The target was a four helix bundle protein from a Myxococcales bacterium, or possibly one domain of it: MSLRIQTTALEVISLLRPLMPRLRRFDSSLANQIARSASSVALNIGEGEHSSGGTRRQRYLSAAGSANETCSALKVALAWGYLQRQDCEVLFQRLDHILAVLWKLTRTA

The starting binder was a 123-residue nanobody: QVQLVESGGGLVQAGGSLRLSCTASGRTDSTAPYAWFRQAPGKERDRVSAIGWGGLYTWYHDSVKGRFTISRDNAKNTVYLQMNSLKPEDTAVYYCAAGPFDSPSYSEDYEYWGQGTQVTVSS

Residues are numbered sequentially along each chain, not by an antibody scheme. The site was mostly helical and centred on the target's E89 to R107, where charged side chains alternate with hydrophobic ones such as F92, L99 and W103. The nanobody's CDR1 lay near the target's W103 and K104, CDR2 around D96, and CDR3 beside Q93, H97 and K104. All structures and effects on binding described here were computed, and none was measured in a laboratory. Each design was compared with the parent sequence, meaning the best binder found up to that point.

The first design swapped Y to H at position 57 in CDR2 and was predicted to bind far worse. The tyrosine had rested against the target's E89 and Q93, whereas the histidine variant could not be placed reliably. A smaller, more polar ring may have covered that surface poorly.

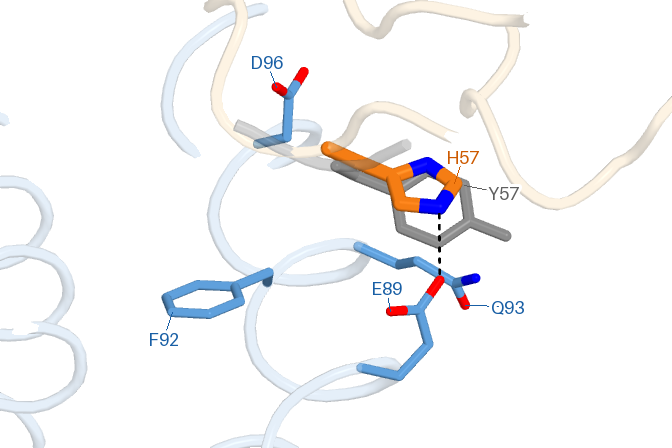
Y to H at position 57 near the target's E89, F92, Q93 and D96, with the old side chain gray, the new one orange and target residues blue. Here and below, any dashes link polar atoms that lie close in one sampled model; the discussion ignores those that don't recur across predictions.

Swapping W to I at position 53 in CDR2 and S to L at position 107 in CDR3 was predicted to be strongly deleterious. No dependable complex emerged. The binder's W53 had covered the target's L99, A100 and W103, while S107 had no stable partner, so the lost ring was the likelier cause.

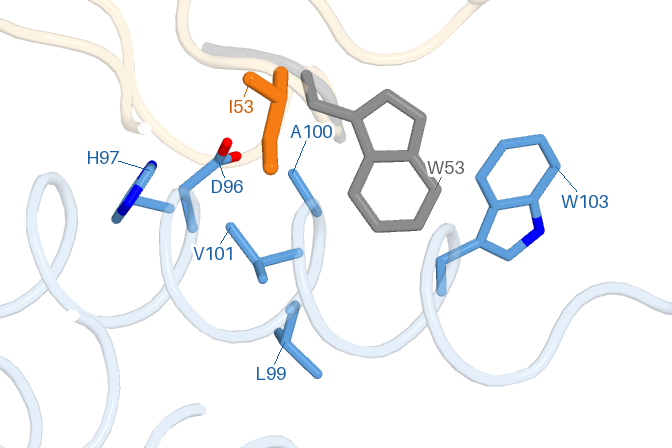
W to I at position 53, laid onto the parent's pose near the target's D96, L99, A100 and W103.

A swap of P to L at position 104 in CDR3 was predicted to be neutral. Proline had packed against the target's R4 and H97, and leucine only grazed T8 and H97, suggesting that this packing contributed little. The proline was retained.

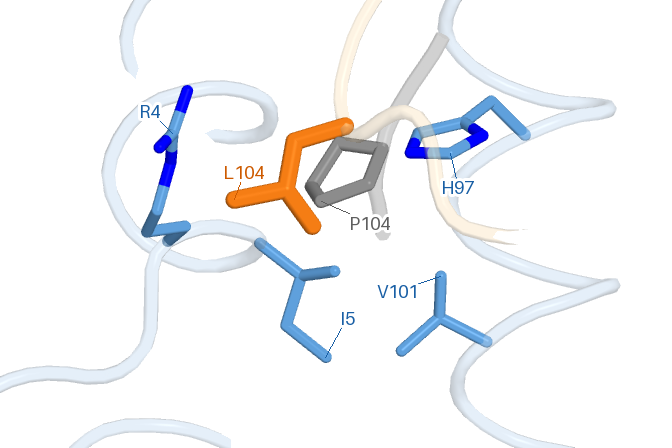
P to L at position 104, with the target's R4, I5, H97 and V101.

With W to M at position 53 and S to V at position 105 in CDR3, the nanobody was predicted to bind worse, and its placement became uncertain. Methionine is hydrophobic but lacks tryptophan's flat face, which may have mattered against the target's A100 and W103. The serine had only brushed H97, though its share could not be separated.

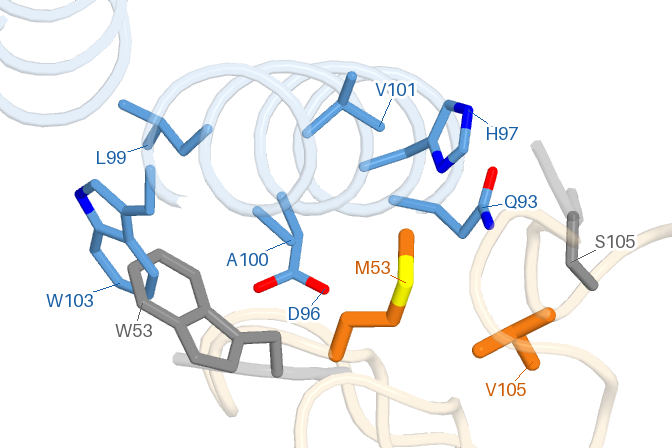
W to M at position 53 and S to V at position 105, with target residues including Q93, H97, A100 and W103.

The next design paired T to V at position 31 in CDR1 with Y to I at position 57, and was predicted to bind far worse. Threonine had lain against the target's A100 and W103, and tyrosine against E89 and Q93. The swaps removed both hydroxyls and an aromatic ring, and no convincing binding mode remained.

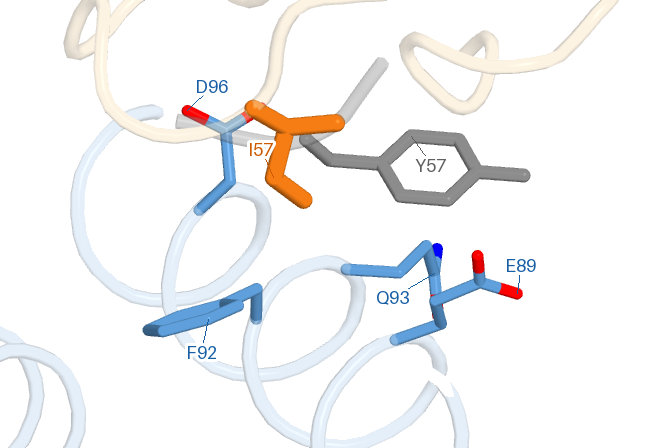
Y to I at position 57, with the target's E89, F92, Q93 and D96.

Swapping F to D at position 101 in CDR3 was predicted to be beneficial. Phenylalanine had reached the target's K104 only through a backbone hydrogen bond, whereas aspartate formed a salt bridge with it, a natural match for a lysine. The binder's D29 meanwhile switched its salt bridge from K104 to the target's R107, so each basic residue had an acidic partner. This design became the parent sequence.

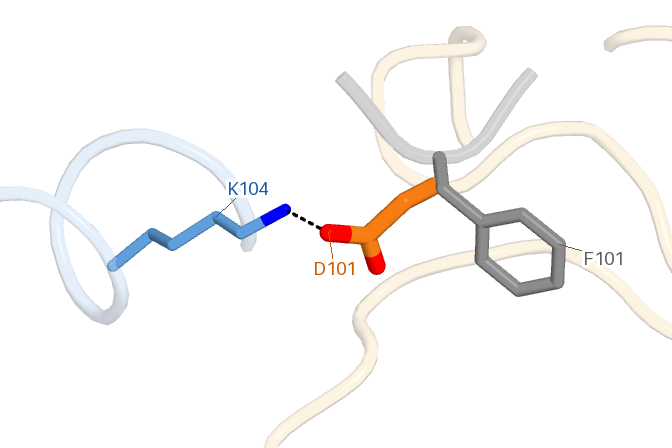
F to D at position 101, with the target's K104.

D to G at position 29, T to R at position 31 and G to P at position 54 were together predicted to be highly deleterious. The model found no reliable arrangement, and each swap offered a possible reason. Glycine could not pair with the target's R107, arginine brought positive charge near K104, and proline lacks the amide hydrogen that the binder's G54 probably donated to the target's D96.

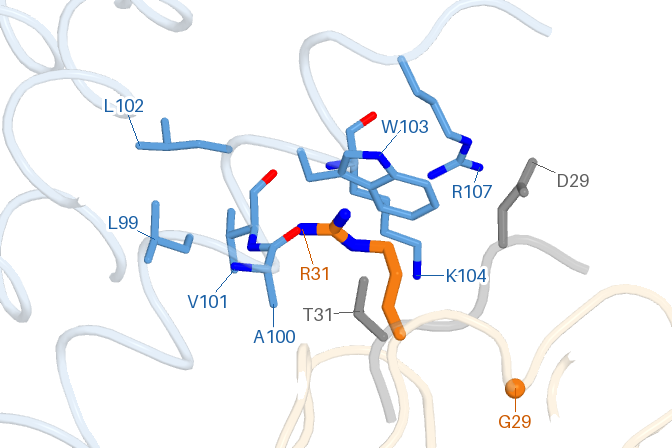
T to R at position 31 and D to G at position 29, laid onto the parent's pose near the target's A100, W103, K104 and R107.

A design carrying D to S at position 29, G to E at position 52 in CDR2 and D to N at position 101 was predicted to bind far worse. It removed the acids paired with the target's R107 and K104, and put a new one where glycine had skirted the target's D96. Lost attraction or added repulsion could explain why it had no well-defined docking.

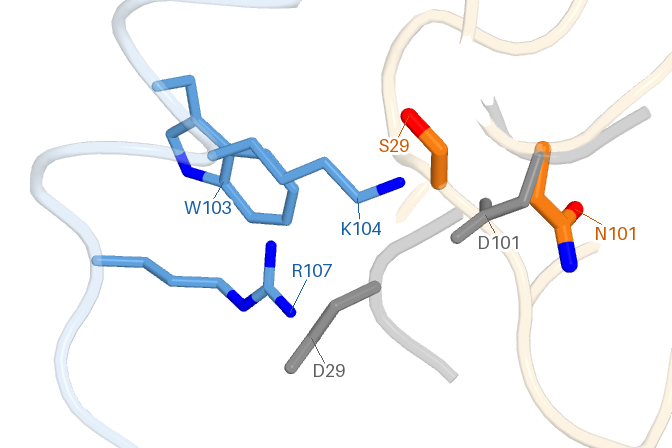
D to S at position 29 and D to N at position 101, laid onto the parent's pose near the target's W103, K104 and R107.

The CDR3 swaps S to T at position 103, S to D at position 105 and S to N at position 107 gave a design predicted to bind better. The binder's T103 gained a backbone hydrogen bond to the target's H97, and its P104 gained one to R94. Aspartate gave up the serine's hydrogen bond to the target's D96 and sat loosely by Q93 and R94, while asparagine just reached Q93. The loop may have settled more favourably as a whole, and all three swaps entered the parent sequence.

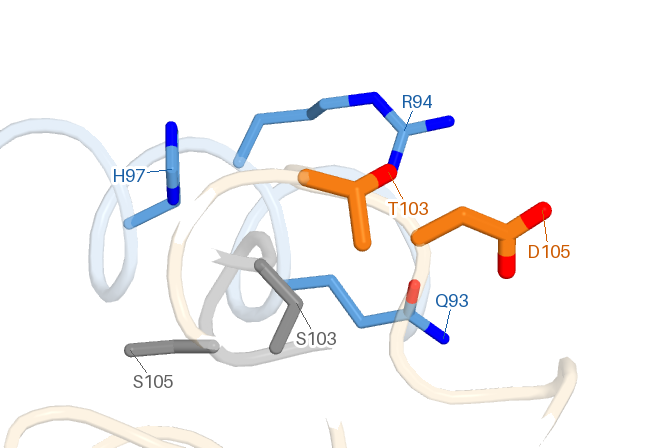
S to D at position 105 and S to T at position 103, with the old binder laid onto the new pose beside the target's Q93, R94 and H97.

Combining D to Y at position 101 with N to S at position 107 was predicted to be very deleterious, and left the complex poorly determined. Tyrosine could not replace the salt bridge to the target's K104. Shortening the asparagine, which had lightly touched Q93, may also have cost something.

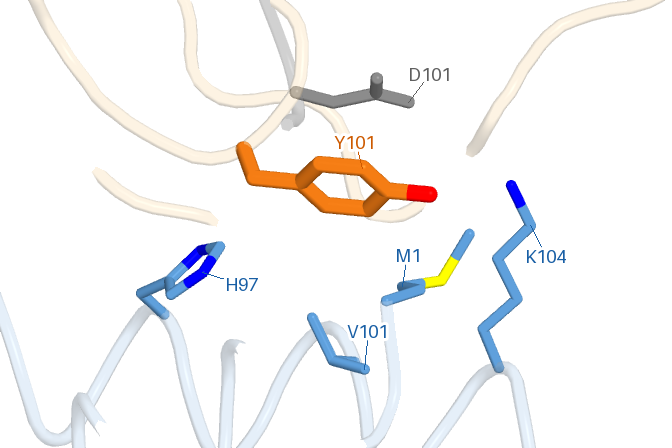
D to Y at position 101, with the target's M1, H97, V101 and K104.

The nanobody with Y to F at position 57 and D to F at position 101 was predicted to bind worse. F57 packed against the target's E89, F92 and Q93 just as tyrosine had, but F101 held no lasting contact. The missing salt bridge to K104 was the more evident explanation, although the hydroxyl was not tested alone.

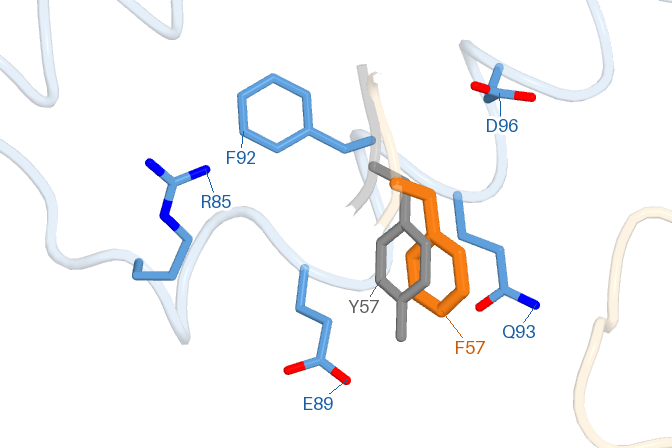
Y to F at position 57, with the target's R85, E89, F92, Q93 and D96.

Swapping W to F at position 53 and L to V at position 56, both in CDR2, was predicted to be strongly beneficial. Phenylalanine let go of the target's L99 but kept the packing on A100 and W103 and the backbone hydrogen bond to D96. Leucine had by then packed only against C71, whereas valine also reached D96 and L99 and bonded to D96 through its backbone. The binder's Y57 gained hydrogen bonds to Q93 and D96. The smaller side chains apparently let the loop sit closer, and the pair was carried forward.

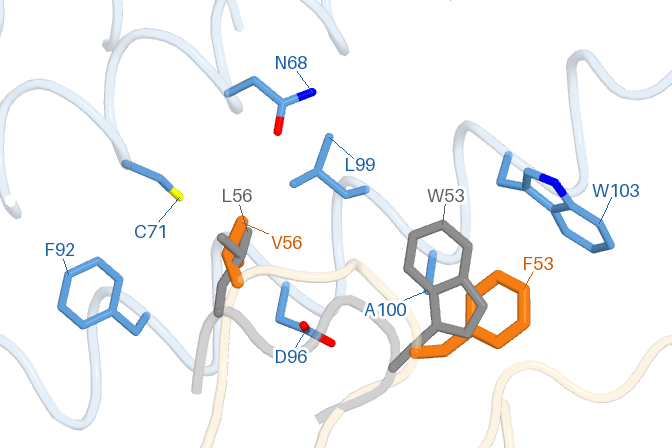
L to V at position 56 and W to F at position 53, with target residues including C71, D96, L99, A100 and W103.

D to E at position 102 and T to E at position 103, in CDR3, yielded a design predicted to bind worse. E102 lost the aspartate's faint contacts with the target's R4 and H97. E103 formed a salt bridge with R4, but the backbone bonds from position 103 to the target's H97 and from P104 to R94 disappeared. The new charge pair seemingly did not compensate for a disturbed loop.

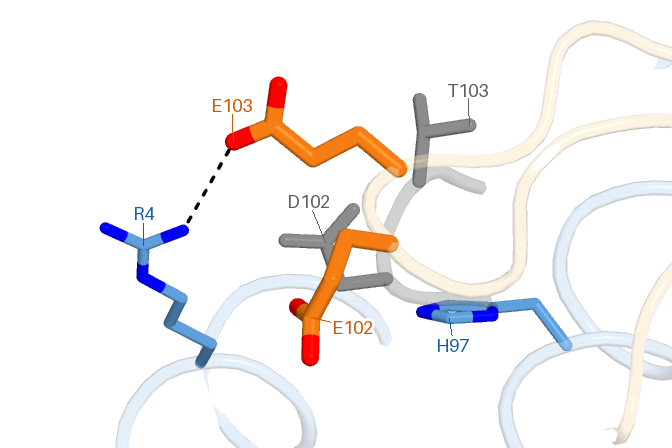
T to E at position 103 and D to E at position 102, with the target's R4 and H97.

The design with F to H at position 53, P to L at position 104 and Y to T at position 106 in CDR3 was predicted to bind far worse. No trustworthy complex was obtained. Histidine put a polar ring where phenylalanine had met the target's A100 and W103, and threonine was probably too short to reproduce the tyrosine's packing and hydrogen bonds around Q93, D96 and H97. The proline swap had been tolerated alone, though in an earlier parent sequence.

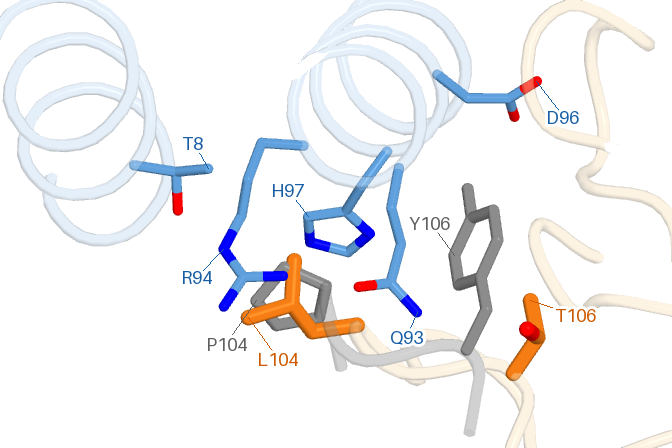
P to L at position 104 and Y to T at position 106, with the target's T8, Q93, R94, D96 and H97.

Reverting D to S at position 105 and N to S at position 107 was predicted to be markedly deleterious. S105 recovered its hydrogen bond to the target's D96, but position 107 lost touch with Q93. Further away, the binder's D101 lost its salt bridge to K104 and Y57 its hydrogen bond to E89. The aspartate and asparagine, despite their sparse contacts, may have helped position the rest of the interface.

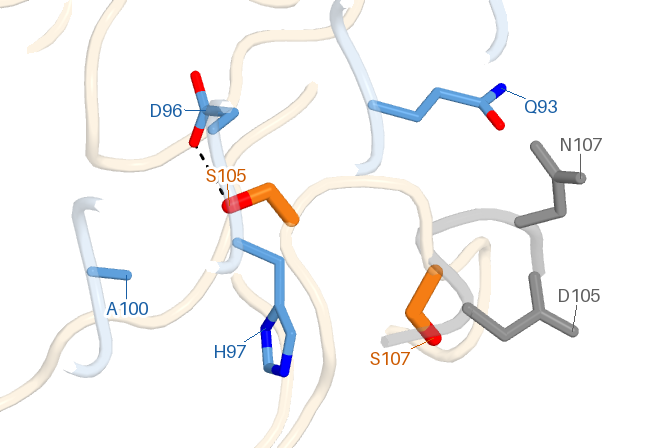
D to S at position 105 and N to S at position 107, with the old binder laid onto the new pose near the target's Q93, D96, H97 and A100.

With Y to M at position 34 in CDR1 and G to L at position 99 in CDR3, the nanobody was predicted to bind better. Neither position touched the target consistently before or after, and some contacts elsewhere were lost, so the interface did not explain the gain. Altered packing within the nanobody was one possibility. Both swaps joined the parent sequence.

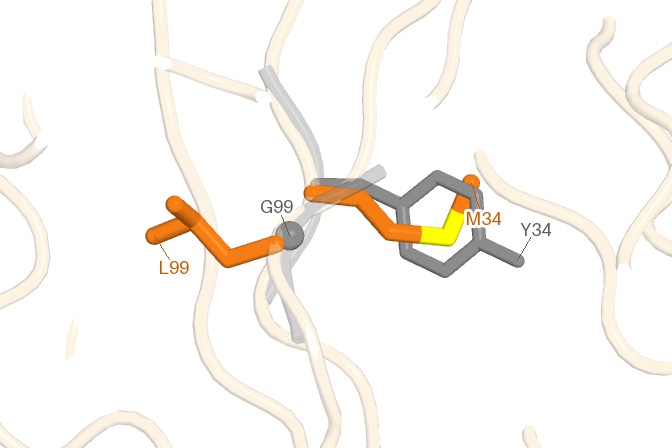
Y to M at position 34 and G to L at position 99, with no target residue close enough to be drawn.

Y to K at position 106 was predicted to be severely deleterious. The tyrosine had packed against and hydrogen bonded with the target's Q93, D96 and H97, while lysine engaged nothing steadily, despite the acid nearby. The binder's Y57 also lost hydrogen bonds to E89 and Q93, suggesting that the ring at 106 supported more than its own contacts.

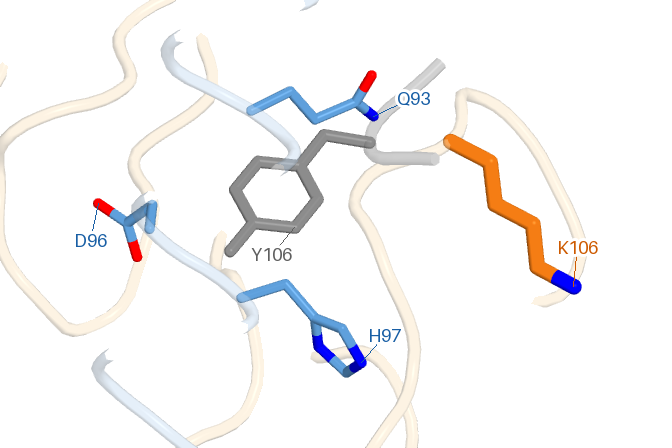
Y to K at position 106, with the target's Q93, D96 and H97.

A design with Y to K at position 57 was predicted to bind far worse and could not be positioned with confidence. Tyrosine had spanned the target's E89, F92, Q93 and D96, hydrogen bonding to all but F92. Lysine might have complemented the acids, but the site appeared to need a broad aromatic surface.

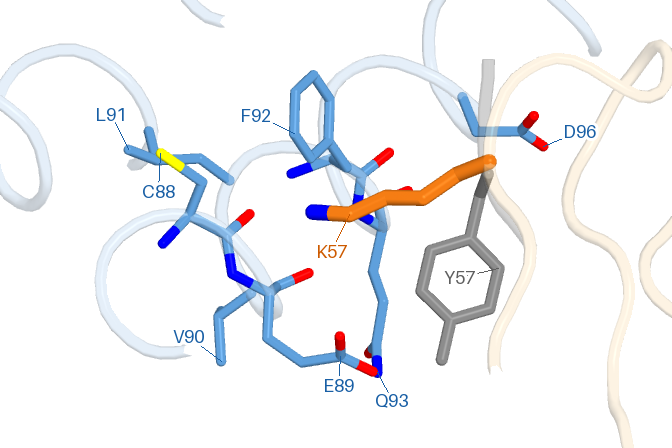
Y to K at position 57, laid onto the parent's pose near the target's E89, F92, Q93 and D96.

Swapping D to E at position 29 and D to Q at position 102 was predicted to be neutral. Glutamate traded the salt bridge with the target's R107 for glancing contacts with W103, K104 and R107, and glutamine stayed peripheral, near H97 and K104. That salt bridge therefore seemed dispensable here. The parent sequence was kept.

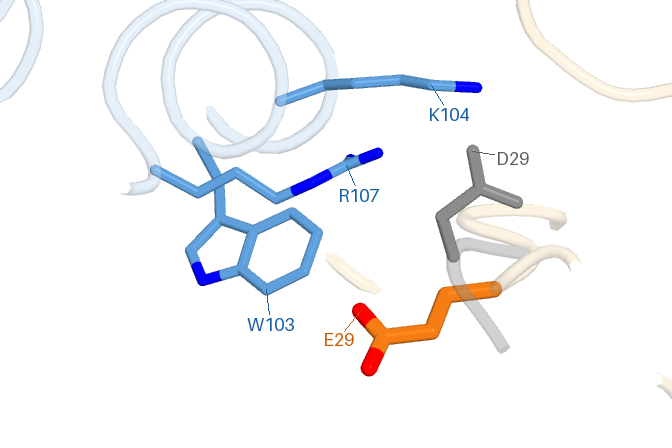
D to E at position 29, with the target's W103, K104 and R107.

The best design overall was predicted to bind far better than the starting nanobody, with a confidently modelled interface. It carried M34, F53, V56, L99, D101, T103, D105 and N107, and its sequence was: QVQLVESGGGLVQAGGSLRLSCTASGRTDSTAPMAWFRQAPGKERDRVSAIGFGGVYTWYHDSVKGRFTISRDNAKNTVYLQMNSLKPEDTAVYYCAALPDDTPDYNEDYEYWGQGTQVTVSS

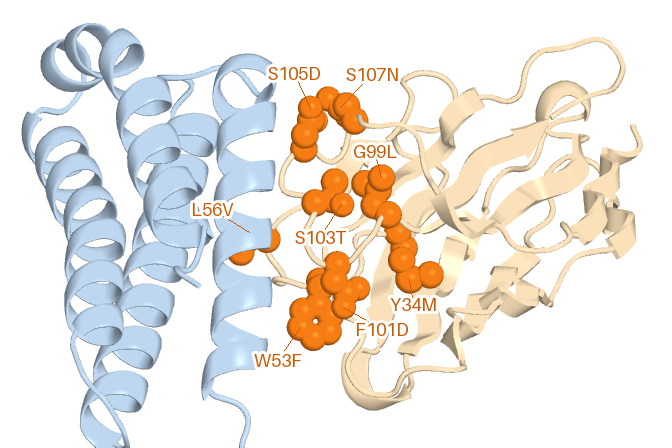
The final complex, with the target pale blue, the binder pale orange and side chains that differ from the start as orange spheres.

Taken together, the predictions favoured a binder whose CDR2 backbone, at positions 53 to 57, hydrogen bonded to the target's D96. Around that anchor they preferred a hydrophobic aromatic residue at position 53 against the target's A100 and W103, best as phenylalanine paired with a compact valine at 56 against C71 and L99. Tyrosine was favoured at position 57, over the target's E89, F92 and Q93, and at position 106, over Q93, D96 and H97. Aspartate at position 101 suited the target's K104, and the binder's T103, D105 and N107 were favoured as a group, as were M34 and L99 away from the interface. Positions 29, 102 and 104 tolerated some change.

The predictions argued against replacing either tyrosine with lysine, putting histidine at 57, or removing the charge at 101. Designs with an aliphatic or polar residue at 53, or with glutamate or proline in place of the CDR2 glycines at 52 and 54, also fared poorly, although always alongside other swaps. Added charge was favoured where it met a partner without displacing aromatic packing or backbone hydrogen bonds.